# Designing a nanobody against citrate lyase acyl carrier protein

The target is bacterial citrate lyase acyl carrier protein.

Target sequence: MELKKPAAAGTMESSDVMVTMCPNPGGGIQIELDSDVKAIFGRAIERTARDVLEEFGVKDALVRMVDKGALDFTIRARVQCAICRSAEVRYDWAKEDPCDRI

Starting nanobody, numbered sequentially along the chain: QVQLVESGGGLVQPGGSLRLSCAASGFTSEFGLMNWVRQPPGKGLEWVSGIMMLNGYTVYADSVEGRFTIIRDNDKKMVYLQMTSLKTEDTAVYYCAKDNGYGVPYDLSYLDHEGQGTQVTVSS

Folding the sequences together gives this model.
Amino acid sequence: MELKKPAAAGTMESSDVMVTMCPNPGGGIQIELDSDVKAIFGRAIERTARDVLEEFGVKDALVRMVDKGALDFTIRARVQCAICRSAEVRYDWAKEDPCDRI
Amino acid sequence: QVQLVESGGGLVQPGGSLRLSCAASGFTSEFGLMNWVRQPPGKGLEWVSGIMMLNGYTVYADSVEGRFTIIRDNDKKMVYLQMTSLKTEDTAVYYCAKDNGYGVPYDLSYLDHEGQGTQVTVSS
């Protein structure tokens, strides 16, 4: 899956994560993480983001994450949403769209 | 912190060219977009163009695509806007702006501009 434009998902609110994503043709996946819990959970947060990128077949991306204590499923949802927005694709959710979740 | 200084504005005729400069002292974010925004007379800000400082990826508003080129120089900490085929509708104060890292990269709500801007006037 190719990213086509810079995009973002999430908020800066408590228990959320802001995920910003930009195309990076030929540059691989690079993640910048800003998190109050980075020392303890940084590797886990980054792994979750990389797992989602791999699941969607994204090989090249610049990813910035500003974590305010998001749980794993929130991180996954925001990364999925940022991918779909950046790639301009509609995800088949058989369920709710995570970008528009209430 | 980051200091943004715009220059290079002026008076030009329709169809003319102009190059704007933005000196971004103190800016070191590798994952941020640097942007040009403009404020036409009596109107609000509108986003013009952005460039990812790390990899040089560029984006343009539909109204300027094909006519404007955003350029970076990471060594000099400079961003330029090369404008060609200028129209009277391009008349505005132009600001350079950094994204604040908190949202959609080229959404005005998430851009910080602190400079005085540079006036571009396109008039016959």

The structures and binding outcomes described here are all computed predictions, with no affinity measurements behind them.

## 1. N55M+V104F

Q: Can you summarise the binding consequence of N55M+V104F?

A: Predicted binding is greatly reduced, so the starting design stays. Binder Asn55 originally hydrogen-bonds to target Asn24 and the Pro23 backbone, while binder Val104 rests against target Ala8. The variant cannot be placed reliably. Methionine lacks asparagine's amide, a plausible cost, but this pairing cannot separate the changes.

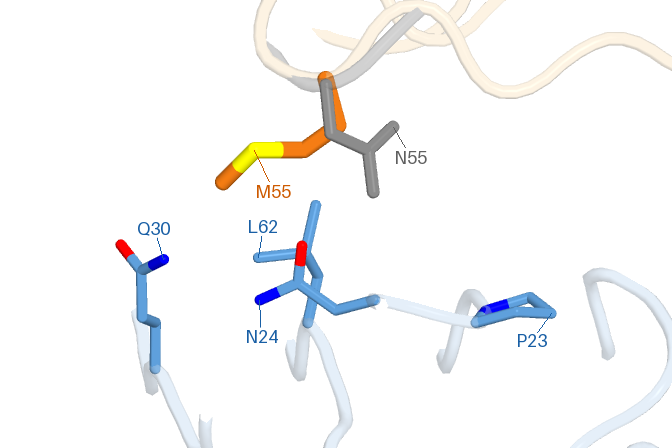
N55M laid onto the earlier design's pose, with the old side chain gray, the new one orange and target Pro23, Asn24, Gln30 and Leu62 blue. Here and below, any dashes link polar atoms that lie close in one sampled model; the text goes by what most predictions agree on, which may be fewer bonds.

## 2. G32Y+Y57F

Q: What does G32Y+Y57F do to the binder's affinity?

A: It raises predicted affinity, and both changes carry forward. Without the hydroxyl, binder residue 57 loses its hydrogen bond to the target's Lys4 backbone but still lies against Pro6, Cys22 and Pro23, a largely nonpolar patch suited to phenylalanine. Binder Phe31 trades target Gln30 for Arg64. Binder position 32 has no consistent target contact before or after, and which change helps is unclear.

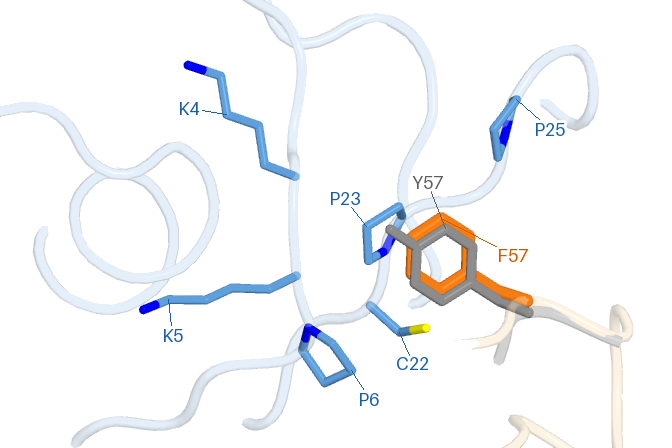
Y57F beside target Lys4, Pro6, Cys22 and Pro23.

## 3. M52D+Y106F

Q: Could you help me understand how M52D+Y106F affects recognition of the target?

A: Predicted recognition suffers badly, and the pair is dropped. Binder Met52 had nestled against target Cys22 and Leu62, whereas binder Tyr106 only grazed target Lys5 and Pro6. No dependable pose emerges. Putting a charged aspartate on a hydrophobic patch may be costly, though that change is not tested alone.

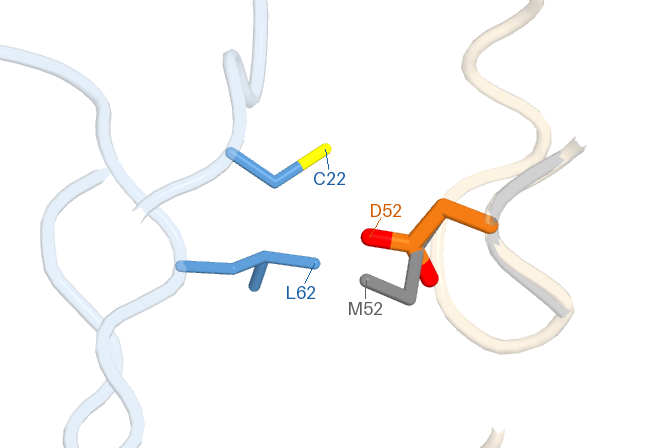
M52D laid onto the earlier design's pose, near target Cys22 and Leu62.

## 4. L54I+Y102P

Q: Is binding preserved in the L54I+Y102P variant?

A: No, it is predicted to fall, so neither change is kept. Binder Ile54 still meets target Leu62, but binder Met52 no longer does. Where binder Tyr102 spanned target Met12, Met18 and Val66, proline keeps only Met18 and adds a backbone hydrogen bond to Thr20. The lost hydrophobic packing may outweigh that bond.

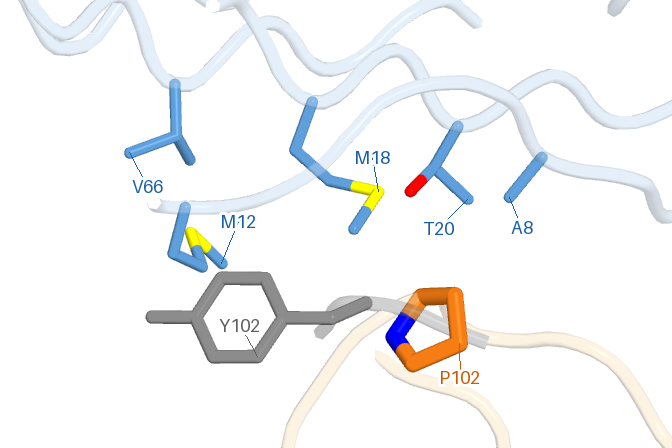
Y102P with target Met12, Met18, Thr20 and Val66.

## 5. F31Y+F57M

Q: What, in short, is the binding consequence of F31Y+F57M?

A: Much weaker predicted binding, and the variant is set aside. Binder Phe31 had covered target Glu32, Leu62, Val63 and Arg64, and binder Phe57 target Pro6, Cys22 and Pro23. The added hydroxyl or the lost ring could spoil the fit, but without a trustworthy pose the cause stays open.

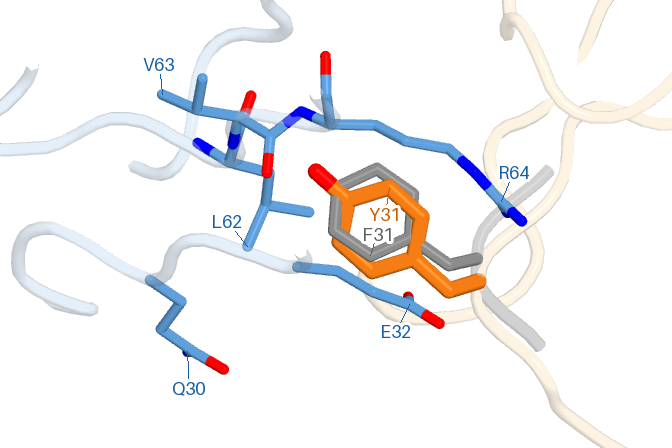
F31Y among target Glu32, Leu62, Val63 and Arg64.

## 6. V104I

Q: What does V104I do to affinity for the target?

A: Nothing meaningful; predicted affinity holds steady, and valine stays. Binder Val104 touches target Ala7 and Ala8, while isoleucine touches only Ala8. The extra carbon seems to offer nothing against these small residues.

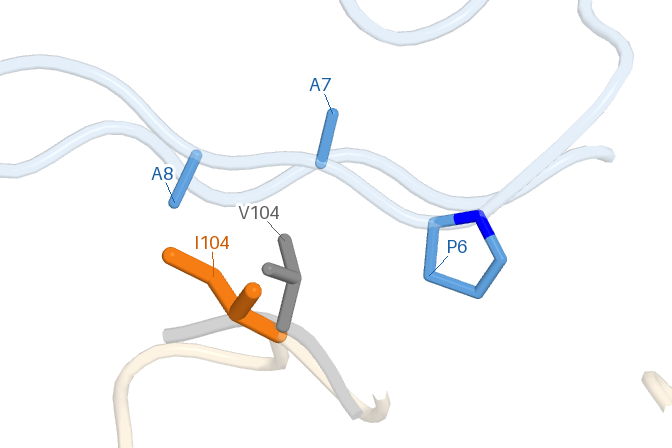
V104I next to target Pro6, Ala7 and Ala8.

## 7. V104F

Q: How well does the binder recognise the target with V104F alone?

A: Predicted recognition looks essentially the same, so the change is not adopted. The ring meets target Ala8 and Ala9 instead of Ala7 and Ala8, and binder Pro105 picks up target Ala7. This tolerance points to N55M as the likelier problem in variant 1.

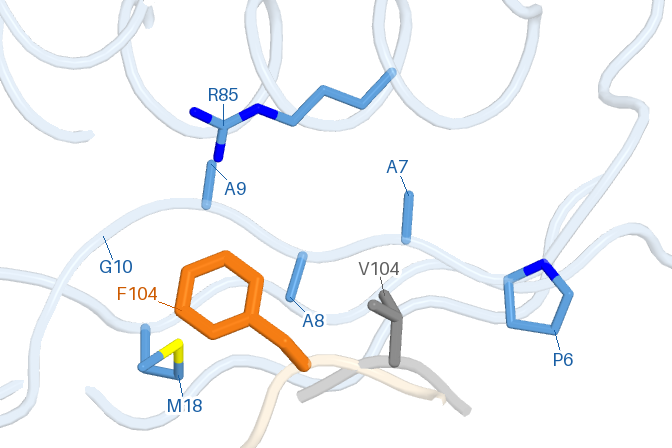
V104F with target Ala7, Ala8, Ala9 and their neighbours.

## 8. L33W

Q: Is binding to the target preserved with L33W?

A: It is predicted to be preserved and improved, making this the best design so far. Binder Trp33 keeps leucine's contact with target Pro6 and also reaches Cys22, so the broad indole probably fills this nonpolar patch better. Elsewhere, binder Tyr102 gains a hydrogen bond to target Asp34 and packing against Arg64.

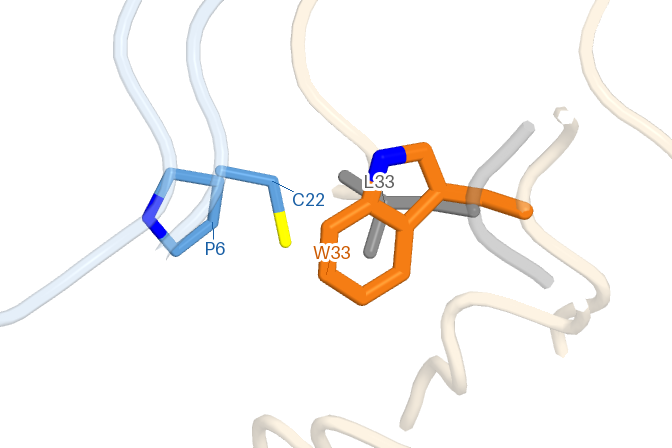
L33W beside target Pro6 and Cys22.

## 9. N55V+G103E

Q: How would you sum up the effect of N55V+G103E on binding?

A: Predicted binding drops sharply, and both changes are discarded. Valine cannot supply binder Asn55's side-chain hydrogen bonds to target Pro23 and Asn24. Glutamate adds bulk and charge where binder Gly103 just brushed target Thr20. Either could hurt, and there is no convincing pose to tell them apart.

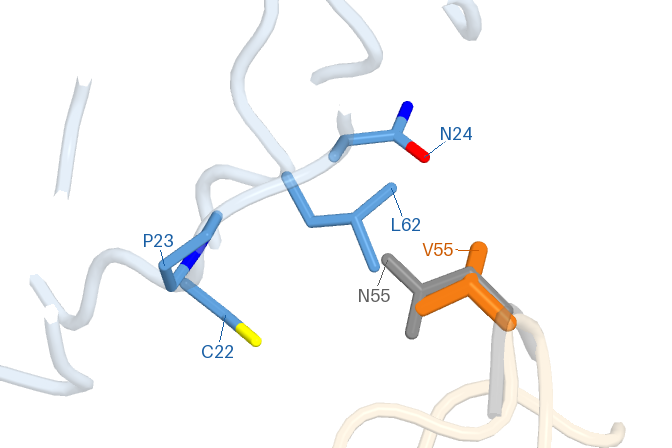
N55V near target Cys22, Pro23, Asn24 and Leu62.

## 10. V104L

Q: What happens to affinity with V104L?

A: Computed affinity is about level, so valine remains. Both side chains lie along target Pro6, Ala7 and Ala8. Binder position 104 appears to accept several hydrophobic shapes without rewarding extra size.

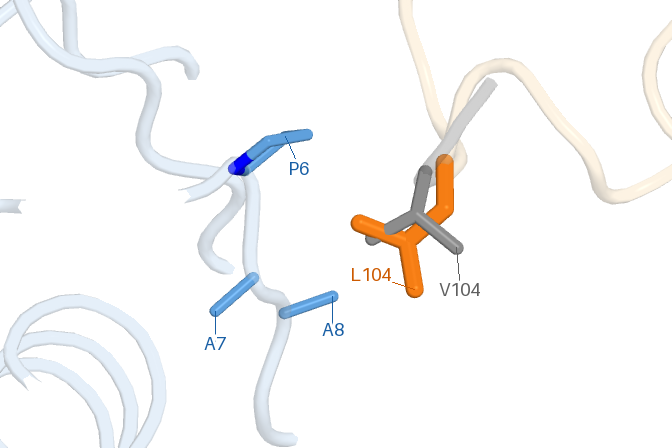
V104L alongside target Pro6, Ala7 and Ala8.

## 11. G101W+Y102I

Q: Could you explain the effect of G101W+Y102I on recognition?

A: Modelled recognition is essentially unchanged, and the pair is not kept. Binder Gly101 hardly reached the target, whereas tryptophan covers target Thr20, Met21, Cys22 and Arg64, with a backbone hydrogen bond to Arg64. Binder Ile102 keeps target Met12 but exchanges Arg64, Val66 and the Asp34 hydrogen bond for Met18 and a backbone bond to Thr20. Binder Phe31 also loses target Arg64, so gains and losses may cancel.

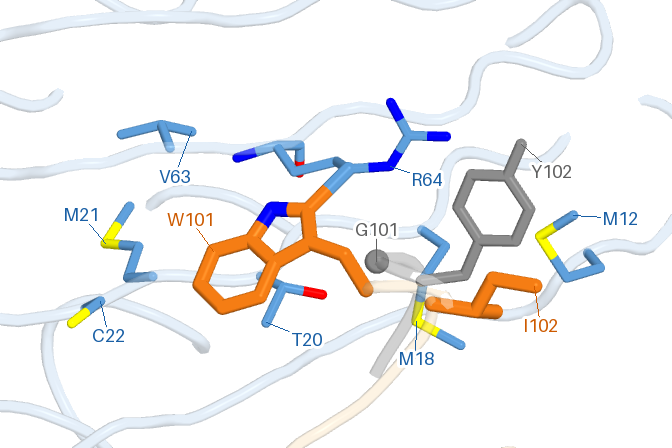
G101W+Y102I with target Met12, Met18, Thr20, Met21, Cys22 and Arg64.

## 12. V59Y+Y106E

Q: Does the V59Y+Y106E variant retain binding?

A: Yes, and predicted binding improves, so this becomes the best design so far. Binder Tyr59 keeps target Pro6 and extends to Lys5, whose long side chain can suit an aromatic neighbour. Binder residue 106 only skims target Pro6 either way. Binder Asn100 and Tyr102 gain backbone hydrogen bonds to target Arg64 and Thr20 respectively, though the bond to target Asp34 goes. Binder Phe31 swaps target Glu32 for Thr20. Neither change can be credited alone.

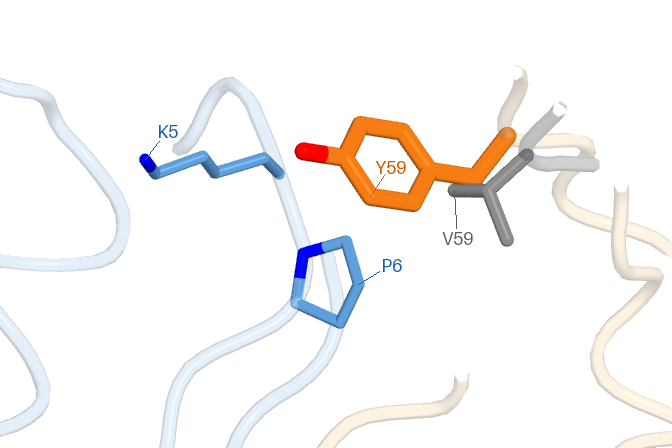
V59Y beside target Lys5 and Pro6.

## 13. F31H+N55T

Q: Can you summarise what F31H+N55T means for binding?

A: Predicted binding is far weaker, and neither change carries forward. Binder His31 hydrogen-bonds to target Glu32 and, through its backbone, Arg64, but loses Thr20 and Val63. Binder Thr55 gives up the hydrogen bonds to target Pro23 and Asn24 and makes only faint contact. Binder Met52 also leaves target Cys22, and binder Tyr102 loses its bond to target Thr20. The new polar contacts apparently cannot compensate.

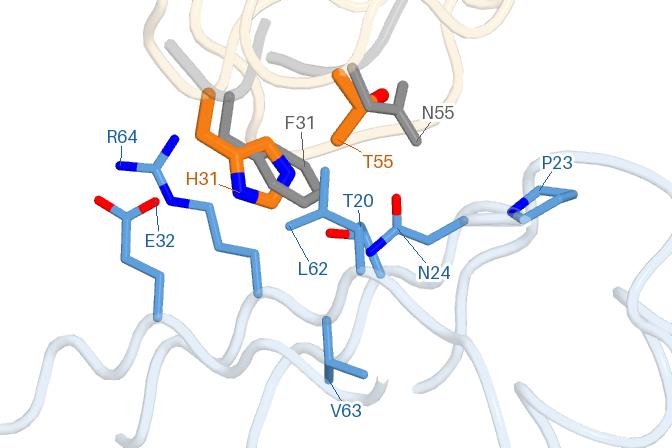
F31H+N55T with target Thr20, Pro23, Asn24, Glu32, Leu62, Val63 and Arg64.

## 14. Y102F

Q: What does Y102F do to the binder's affinity?

A: It lowers predicted affinity, so tyrosine stays. The ring still meets target Met12, Arg64 and Val66, but the backbone hydrogen bonds from binder residues 102 and 100 to target Thr20 and Arg64 disappear. Binder Phe31 shifts from target Thr20 and Val63 to Glu32. Since the hydroxyl made neither lost bond, it may act indirectly, by influencing how the loop sits.

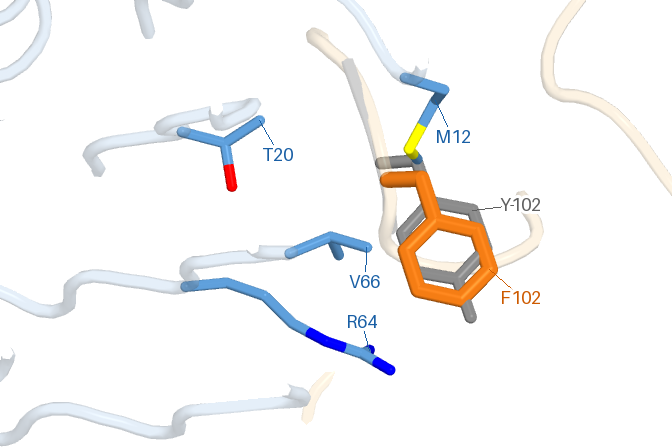
Y102F among target Met12, Thr20, Arg64 and Val66.

## 15. Y59F

Q: Can you help me see how Y59F affects recognition?

A: Predicted recognition looks much the same, and binder Tyr59 is retained. Both rings rest on target Lys5 and Pro6, suggesting that this hydroxyl, unlike the one on binder Tyr102, contributes little.

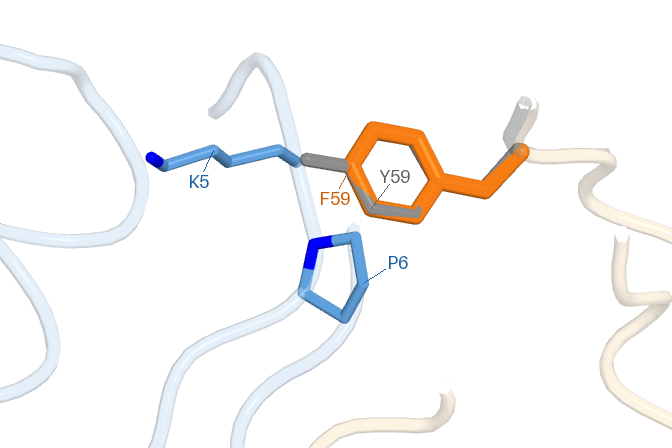
Y59F next to target Lys5 and Pro6.

## 16. F31D+F57L

Q: Is binding maintained in the F31D+F57L variant?

A: No, it is predicted to fall steeply, and the pair is dropped. Binder Asp31 holds target Arg64 but loses Thr20, Leu62 and Val63, and its negative charge sits near that of target Glu32. Binder Leu57 keeps target Pro23 but not Cys22, which binder Met52 also loses. Binder Asp99 gains a salt bridge to target Arg64, while binder Asn100 and Tyr102 lose their backbone bonds. Repulsion and lost packing probably both contribute.

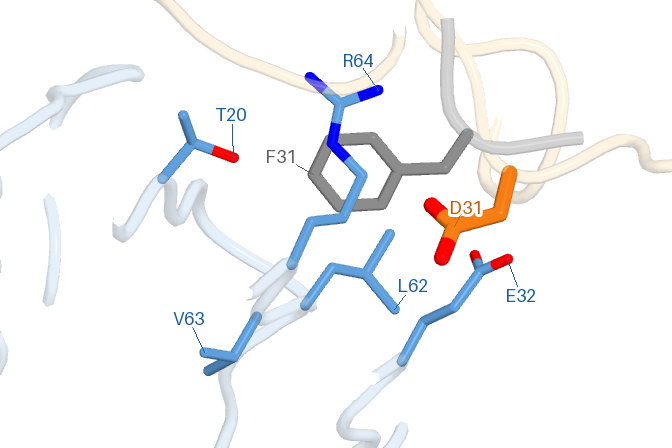
F31D near target Thr20, Glu32, Leu62, Val63 and Arg64.

## 17. N55M

Q: What is the binding consequence of N55M on its own?

A: Reduced predicted binding, so asparagine stays. Binder Met55 touches target Asn24 and Leu62, but the hydrogen bonds to Asn24 and the Pro23 backbone are gone. This isolated change suggests that the target loop needs a polar partner, which packing alone does not replace.

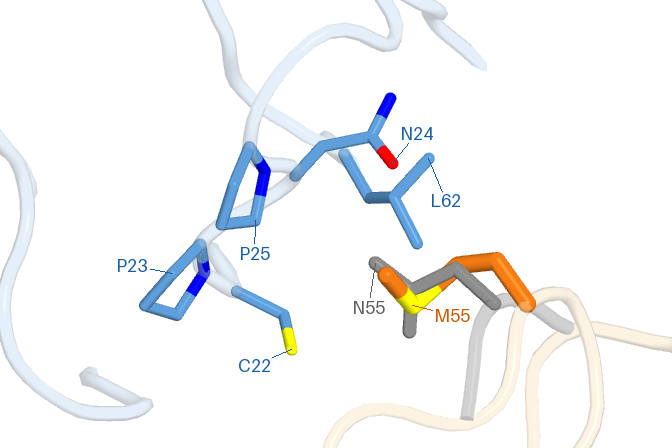
N55M with target Pro23, Asn24 and Leu62.

## 18. M52I+G101N

Q: What does M52I+G101N do to affinity?

A: It lowers predicted affinity greatly, and both changes are left behind. Binder Ile52 keeps target Cys22 but loses Leu62, while binder Asn55 and Phe57 lose target Leu62 and Cys22 respectively. Target Arg64 gains a hydrogen bond from binder Asn101 and a salt bridge from binder Asp99. Branched isoleucine may disturb a cluster that flexible methionine fits, although G101N could share the responsibility.

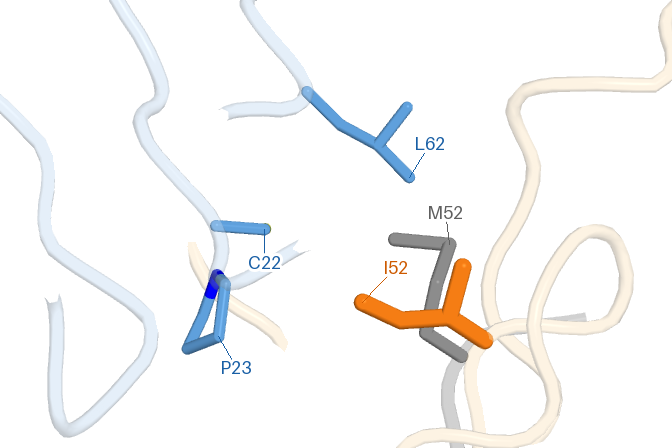
M52I beside target Cys22, Pro23 and Leu62.

## 19. E106W

Q: How does E106W affect recognition of the target?

A: Recognition is expected to be essentially the same, so glutamate remains. Binder Trp106 settles against target Pro6, which glutamate scarcely reached. Other binder residues already cover that proline, perhaps leaving little to gain.

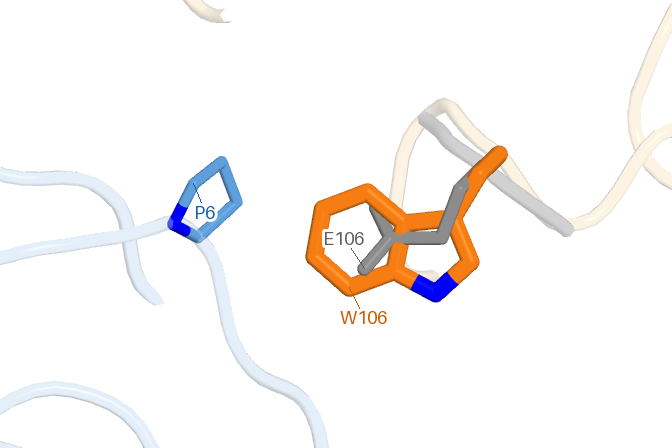
E106W next to target Pro6.

## The resulting design

The best design overall carries G32Y+L33W+Y57F+V59Y+Y106E and is predicted to bind far better than the starting nanobody.

Its sequence: QVQLVESGGGLVQPGGSLRLSCAASGFTSEFYWMNWVRQPPGKGLEWVSGIMMLNGFTYYADSVEGRFTIIRDNDKKMVYLQMTSLKTEDTAVYYCAKDNGYGVPEDLSYLDHEGQGTQVTVSS

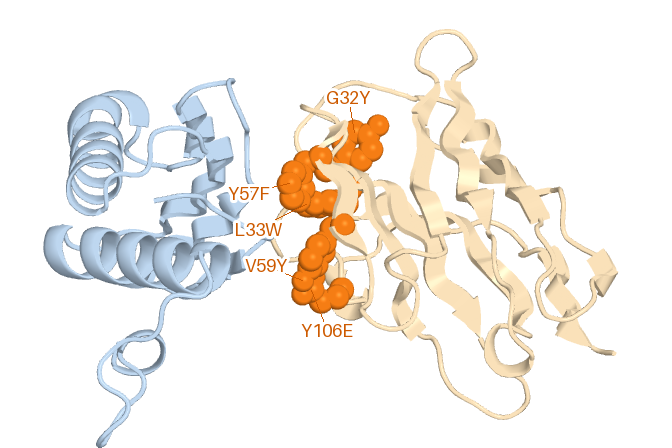
The whole final complex, with the target pale blue, the binder pale orange and the side chains that differ from the start as orange spheres.

## What this target wants from a binder

The predictions favor hydrophobic, largely aromatic cover over target Lys5, Pro6, Cys22, Pro23 and Leu62. The binder supplies it through Trp33, Phe57 and either tyrosine or phenylalanine at 59, supported by Met52 and Leu54. Of the changes kept, only L33W shows its predicted benefit in isolation.

They also favor binder Phe31 across target Thr20 and the Leu62 to Arg64 strand, and binder Tyr102, hydroxyl included, against target Met12, Arg64 and Val66. The clearest polar preference is binder Asn55, which hydrogen-bonds to the target's Pro23 and Asn24 loop. Backbone bonds from binder Asn100 and Tyr102 to target Arg64 and Thr20 complete the modelled interface.

The predictions argue against replacing binder Asn55 or trimming Tyr102 to phenylalanine. Replacing binder Phe31 or Met52, whether with aspartate or something more similar, also looks unfavorable, though that evidence comes from paired changes. Extra bulk at binder positions 104 and 106 is tolerated without predicted gain, and a salt bridge to target Arg64 does not appear to make up for lost hydrophobic packing.